# Redesigning a minibinder for glucose-6-phosphate dehydrogenase

Our target is the NAD-binding domain of Bacillus glucose-6-phosphate dehydrogenase.

Target sequence: MDSMTFLLFGATGDLAKRKIYPALYKLFSNGNITQSISIIGIGRRVMSDVEFQTKVEQSLATFSRRSTDDELGVEEFISTFRYCQLNTVNIEDYQDLLSLVKRRETELNIPENRMFYLSVIPEVFDVIALNIKEIGLWATKGLKRLIIEKPFAHHVTSAHEFNEKLIEDFDETDIFYIDHYL

Starting minibinder: MKLSPRDRFMLLLILLIYFFGEPFESEEEKERQARARLKEILGDNWGEISEESKDSVVDSFMRQ

Co-folded model of the target and the binder:
């Protein structure tokens, strides 16, 4: 059984609240997450871990179908979440993120398997990808995956530019693009 | 080839996010759309991944 860290860029966004947290909870509550998982929400807004956890709990209350009998399961799920405030263009903030990721891997005794989910505007995909590589978040002995989610209603004018830069610096087999068609 | 457990988890999560809250006309249509989306996500790798692995991801999605 492999454990991992799920790093969500765009943690306070609408997609996270309406879909990402409910989907993660569904996998958790159905037994698809059978070992420790570390979930790290990343956004530019300042908030504490407890404030972030409350927002995730509110997301589940609003958007998940759940049994009222599973309050301990919700508490256990919420306890896997931590928050990191980060300005996407400030490399020093990524040092704080790296420190948090490593602390949680040690606390949970889990390997350095890292899944980076980018739920942000396309204009910052390149800078995020390059900064996670430069700061050492991508230099893991375990598995790593970069998942790039394009918002609804965005068309492909910038996907071309992003792909060219990523090909130079990343293994394409580690990158997954999620395109929303109209 | 077989998908690793983490890749199956990742693909299942992506399908759940993509279709969360979406109505379907039938279970057959839901399965068809899930498989079609999985093919798009996997891209050029689709043909190299075993049918067992593809079926496993789609079946897991249908059970959620």
């Amino acid at each position: 059984m492999d454990s991992m860290t799920f790093l969500l860029f765009g943690a306070t966004g609408d997609l996270a609240k309406r879909k990402i947290y409910p989907a993660l909870y569904k996998l958790f509550s159905n037994g698809n997450i059978t070992q420790s998982i570390s979930i790290i929400g990343i956004g530019r807004r300042v908030m504490s871990d407890v404030e972030f956890q409350t927002k995730v709990e509110q997301s589940l209350a609003t958007f998940s179908r759940r049994s009222t009998d599973d309050e301990l399961g919700v508490e256990e799920f919420i306890s896997t979440f931590r928050y990191c405030q980060l300005n996407t263009v400030n490399i020093e903030d990524y040092q704080d993120l790296l420190s948090l990721v490593k602390r949680r891997e040690t606390e949970l005794n889990i390997p350095e398997n890292r899944m980076f989910y980018l739920s942000v505007i396309p204009e910052v995909f390149d800078v995020i990808a390059l900064n996670i590589k430069e700061i050492g978040l991508w230099a893991t002995k375990g598995l790593k995956r970069l998942i790039i989610e394009k918002p609804f209603a965005h068309h492909v004018t910038s996907a071309h530019e992003f792909n060219e830069k990523l090909i130079e610096d990343f293994d394409e087999t580690d990158i997954f693009y999620i395109d929303h068609y109209l | 080839m077989k998908l690793s457990p983490r890749d199956r988890f990742m693909l299942l999560l992506i399908l759940l996010i993509y279709f969360f809250g979406e109505p379907f006309e039938s279970e057959e249509e839901k399965e068809r759309q899930a498989r079609a989306r999985l093919k798009e996500i996997l891209g050029d790798n689709w043909g190299e991944i075993s049918e067992e692995s593809k079926d496993s991801v789609v079946d897991s999605f249908m059970r959620q």

Every structure and binding outcome here is a computed prediction, not a measurement.

## 1. L13F/E40D

We begin with L13F/E40D, which is predicted to diminish binding sharply. In the binder's first helix, L13 rests against target F6, A23, L24 and L27. Phenylalanine keeps those neighbors and also reaches target Y117. Position 40, in the second helix, makes no lasting contact as either acid. I suspect the ring is too bulky, though we cannot separate the two substitutions. The starting design remains our baseline.

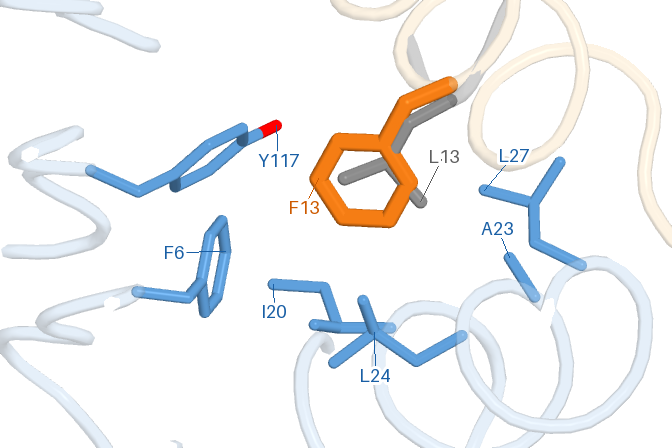
L13F, with the old side chain gray, the new one orange, and target residues including F6, L27 and Y117 blue. In every panel, a dashed line is a polar contact in that particular model; the text goes by what most predictions agree on, which may be fewer bonds.

## 2. L12R/L13Y

With L12R/L13Y, predicted affinity decreases steeply. Both first-helix leucines lie against target L27 in the baseline. The mutant cannot be placed reliably on the target, so we have no new contacts to compare. Plausibly, a charge and a large polar ring suit this greasy patch poorly. We keep the leucines.

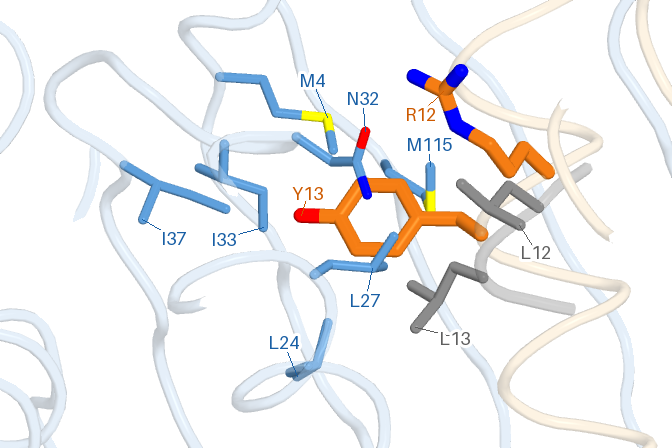
L12R/L13Y, shown with target L24, L27, N32 and I33.

## 3. R37V

Next comes R37V, and computed binding goes down a long way. R37, in the second helix, only grazes target D179, and valine finds no steady partner. Elsewhere, binder I41 picks up target F176, while binder Q64 loses its hydrogen bond to target N32. These small changes hardly explain so large an effect. Arginine stays.

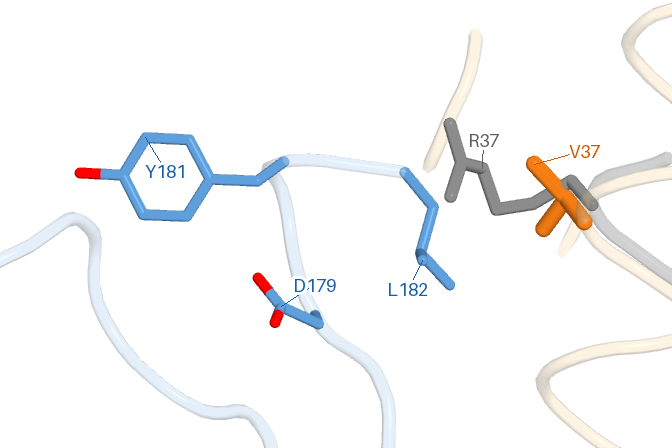
R37V near target D179, Y181 and L182.

## 4. Y18E/R37F

Y18E/R37F leaves predicted affinity about where it was. In the first helix, Y18 leans on target H180. Glutamate hydrogen-bonds to that histidine and, through its backbone, to target K19, but sits near the target's negative E149. Binder F37 meets target I178. Gains and repulsion may cancel, and losing R37 evidently need not be costly. The baseline is unchanged.

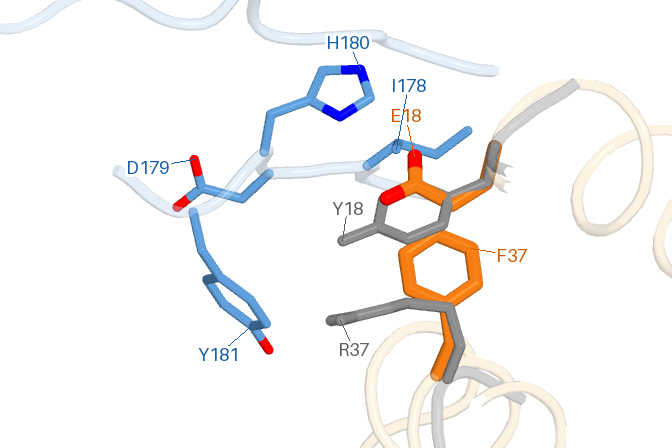
Y18E/R37F with target I178, D179, H180 and Y181.

## 5. D7S

D7S is expected to hurt binding badly. The aspartate, in the first helix, forms a salt bridge with target R145. Serine still hydrogen-bonds to that arginine, but the charge pairing is gone and the binder shifts position. This suggests that the bridge helps hold the helix in place, and we retain D7.

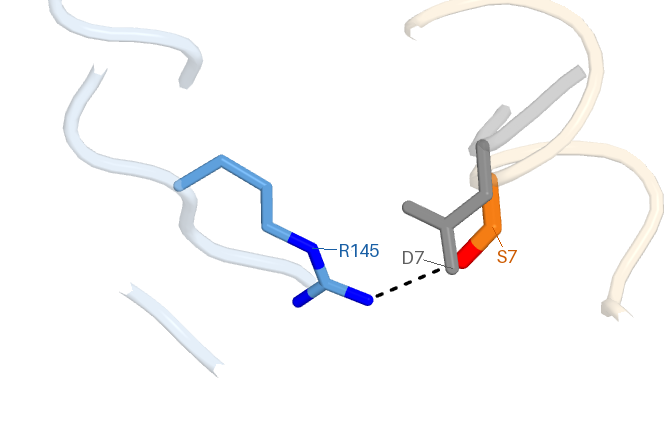
D7S beside target R145.

## 6. L16Q/F20E

L16Q/F20E is predicted to boost binding. In the loop after the first helix, F20 lies against target K19 and P22. Glutamate preserves that packing and adds a salt bridge to target K26. Within the helix, Q16 keeps leucine's contact with target L27 and also reaches A23. Meanwhile, binder L12 gains target N32, and binder Q64 gains target L27 but loses a backbone hydrogen bond to K26.

An acid between lysines is an appealing explanation, but neither substitution is tested alone. This mutant becomes the baseline.

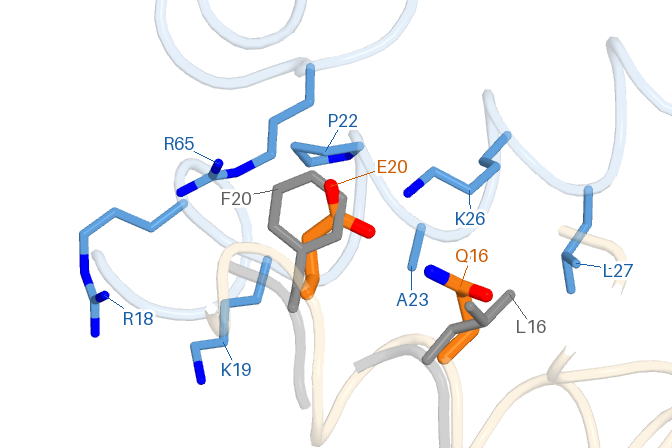
L16Q/F20E among target K19, P22, A23, K26 and L27.

## 7. Q64R

For Q64R, predicted affinity decreases. The glutamine at the binder's tail touches target K26 and L27, hydrogen-bonds to N30 and N32, and uses its backbone to bond to R66. Arginine keeps only the contact with K26. A neutral amide, able both to donate and to accept hydrogen bonds, seems the better match, so Q64 stays.

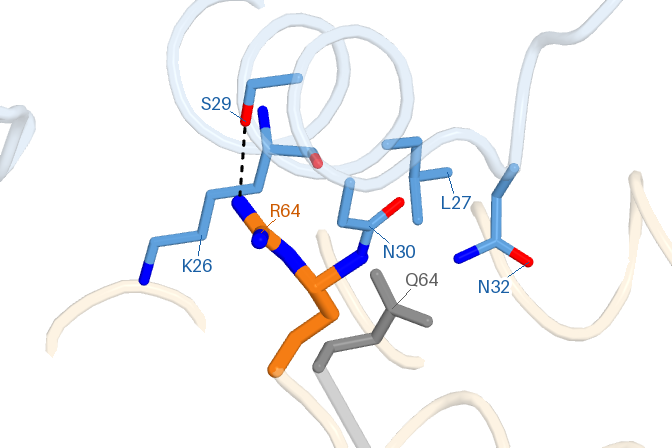
Q64R with target K26, L27, N30 and N32.

## 8. R6F

Now take R6F: computed binding goes up. Near the start of the first helix, R6 forms a salt bridge with target D2 and touches N113 and L143. Phenylalanine gives up the bridge but nestles among target D2, M4, M115, L143, K144 and R145, with a backbone hydrogen bond to D2. Binder P5 and F9 also gain target M1, and binder Y18 gains target L182.

Burying a ring among methionines and leucine probably outweighs the lost charge pair. We carry R6F into the baseline alongside L16Q/F20E.

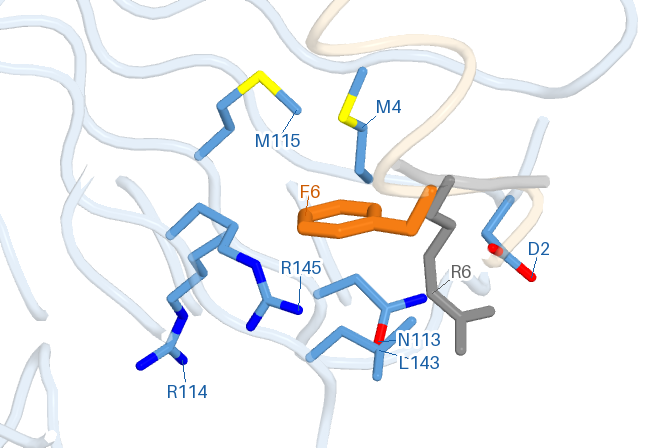
R6F among target D2, M4, M115, L143 and R145.

## 9. F6H/L13V

F6H/L13V is predicted to diminish binding. Of phenylalanine's partners, histidine retains only target M4 and L143. Farther along the helix, valine still touches target L27 but lets go of the target's F6 and L24. Both sites lose nonpolar packing, so either substitution could be responsible, and we adopt neither.

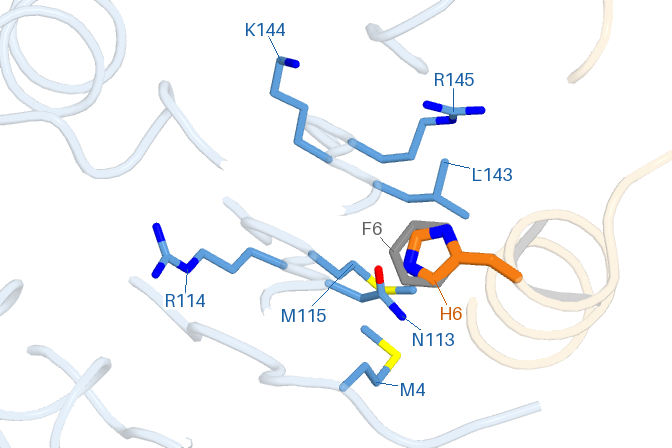
F6H with target M4, M115, L143 and R145.

## 10. F6H/M10L

With F6H/M10L, computed binding goes down. This time histidine hydrogen-bonds to target N113 but loses M4, K144 and R145. One helical turn along, binder M10 spans target M115, R145, I147 and F176, whereas leucine misses M115. A more polar ring and a shorter, branched chain may both fill this region less well. The baseline holds.

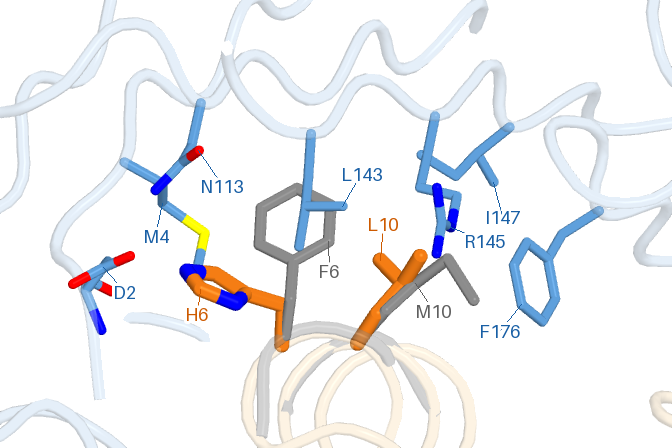
F6H/M10L with target M4, N113, R145, I147 and F176.

## 11. M10R/L11F

The first-helix pair M10R/L11F is expected to hurt binding. Arginine keeps much of methionine's packing, but loses target F176 and brings a positive charge close to target R145. Binder L11 has no steady contact, while F11 reaches target F176. Binder F6 also slips away from target D2 and K144. Repulsion may outweigh whatever the new ring offers, and we set this mutant aside.

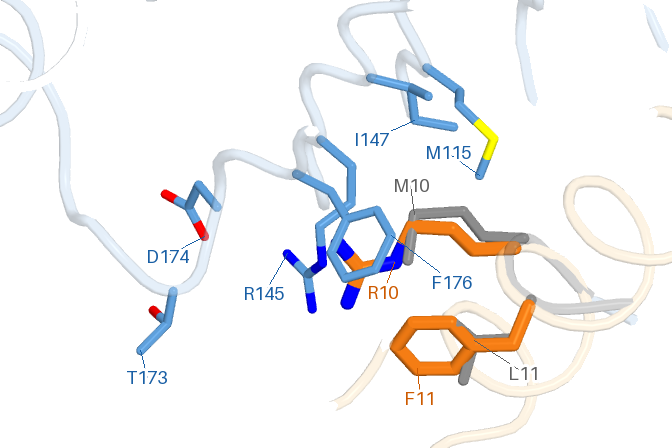
M10R/L11F near target M115, R145, I147 and F176.

## 12. E22A/R37I

E22A/R37I makes little difference to computed binding. In the baseline, loop residue E22 touches target L182, and second-helix R37 hydrogen-bonds to the backbone of target D179. Neither replacement keeps a steady contact, so those interactions look dispensable. That makes the result for the similar R37V more puzzling still. We stay with the baseline.

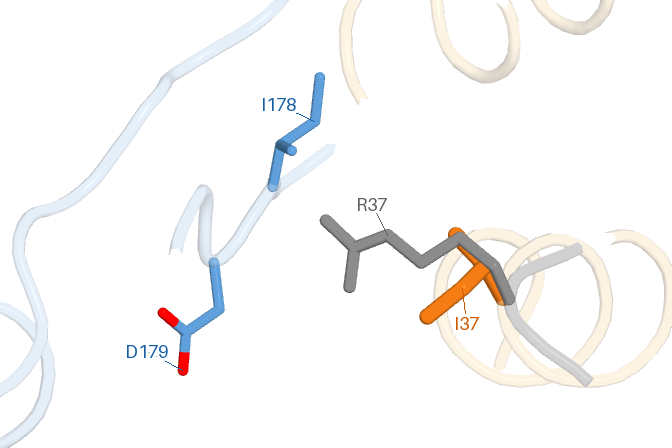
R37I beside target I178 and D179.

## 13. F9V

With F9V, predicted affinity is essentially unchanged. In the first helix, F9 covers target M1, M4, L27 and I33, while valine reaches only the methionines. Other contacts rearrange, with binder L13 gaining target A23 and binder Q16 gaining target K26, which may compensate. The ring appears optional, but F9 remains in the baseline.

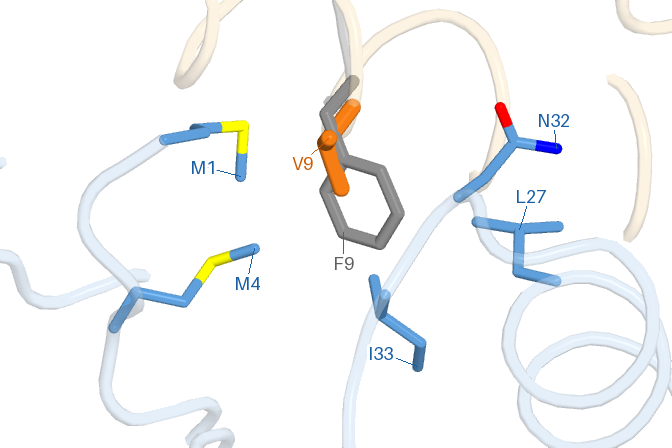
F9V with target M1, M4, L27 and I33.

## 14. I17E

I17E is predicted to diminish binding. Late in the first helix, isoleucine sits against target I20, A23 and Y117. Glutamate keeps I20 and gains K19, but loses the others and approaches target E149. Even with a lysine nearby, lost packing and a neighboring acid probably make this a poor place for negative charge. We keep I17.

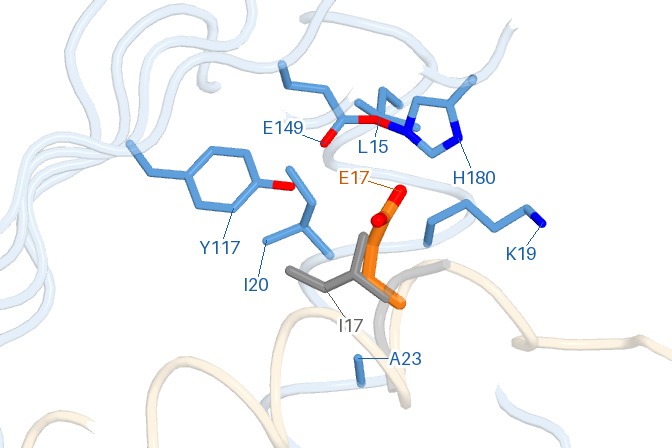
I17E among target K19, I20, A23, Y117 and E149.

## 15. F6Y/L12F

For F6Y/L12F, both in the first helix, predicted affinity decreases. Tyrosine hydrogen-bonds to the backbone of target R114 but loses phenylalanine's contacts with D2 and K144. Binder F12 touches target L27 and N32, just as leucine does. The cost could come from accommodating the hydroxyl or from extra bulk at position 12. Neither substitution goes forward.

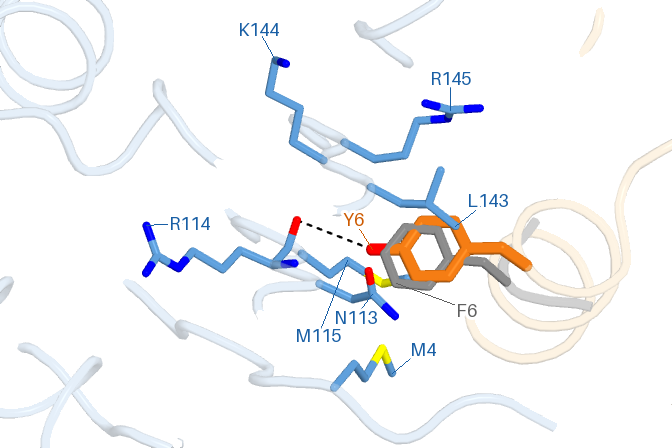
F6Y with target M4, R114, M115 and L143.

## 16. E22R

E22R is expected neither to help nor to hurt appreciably. Reversing this loop charge removes the contact with target L182 and places arginine near the positive target K19. A loop side chain may have room to ease that repulsion, and the tolerance agrees with E22A/R37I. The baseline stands.

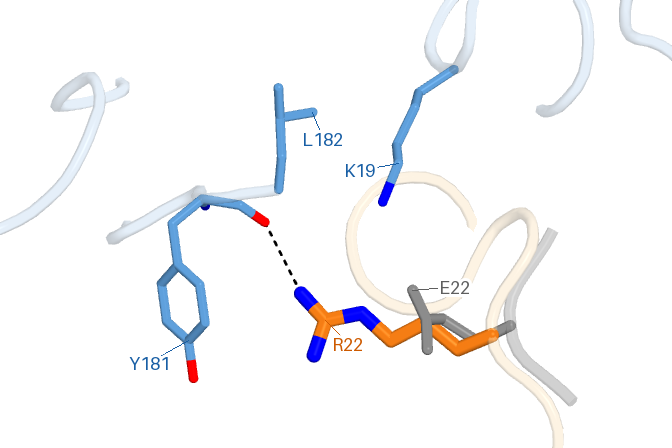
E22R near target K19, Y181 and L182.

## 17. I14Y

With I14Y, computed binding goes down sharply. From the first helix, isoleucine fits against target I147 and I178. Tyrosine keeps I178 but trades I147 for F176. Farther away, binder F6 loses target D2, and binder Y18 loses target L182. My reading is that the large ring disturbs how the whole helix sits. I14 stays.

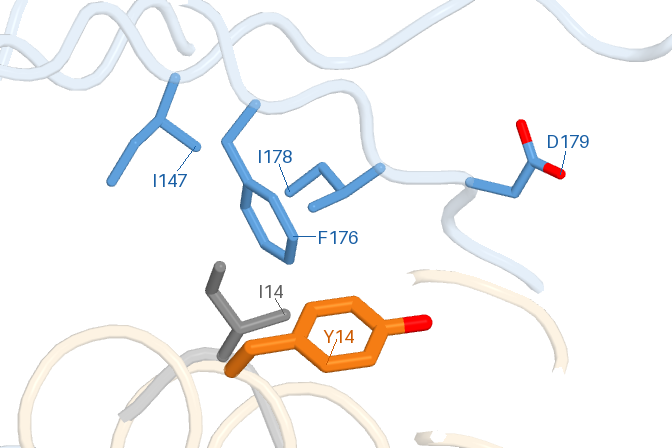
I14Y with target I147, F176 and I178.

## The resulting design and what the target wants

The best design overall carries R6F/L16Q/F20E, and its predicted affinity is far higher than that of the starting design.

Final sequence: MKLSPFDRFMLLLILQIYFEGEPFESEEEKERQARARLKEILGDNWGEISEESKDSVVDSFMRQ

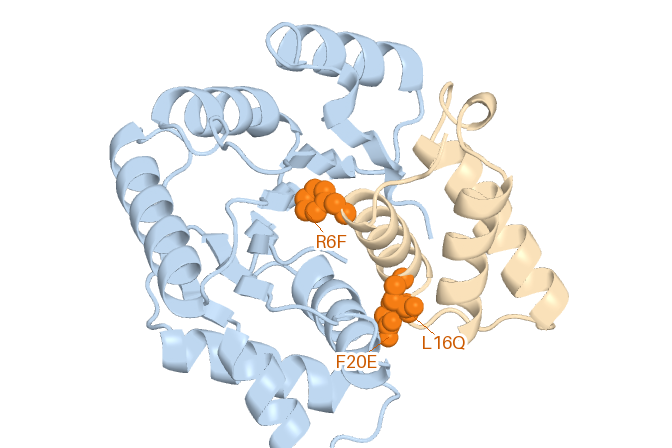
The whole final complex, with the target pale blue, the binder pale orange and the R6F/L16Q/F20E side chains as orange spheres.

So what should we take away? The predictions favor an interface carried by the nonpolar face of the binder's first helix. They prefer phenylalanine at position 6, against target M4, M115 and L143, followed by flexible or medium-sized hydrophobic side chains: binder M10, L13, I14 and I17. The case for positions 10 and 13 is less direct, because they change only in double mutants.

Around that core, the predictions favor specific polar partners: an acid at binder position 7 for target R145, glutamine at 64 for target N30 and N32, and the binder's Q16/E20 pair, whose acid meets target K26. Binder positions 9 and 22 look forgiving, while position 37 gives mixed results.

Finally, the predictions argue against aromatic rings at binder positions 13 and 14, against removing the charge at 7, and against placing like charges together within the core, whether arginine at 10 beside target R145 or glutamate at 17 beside target E149.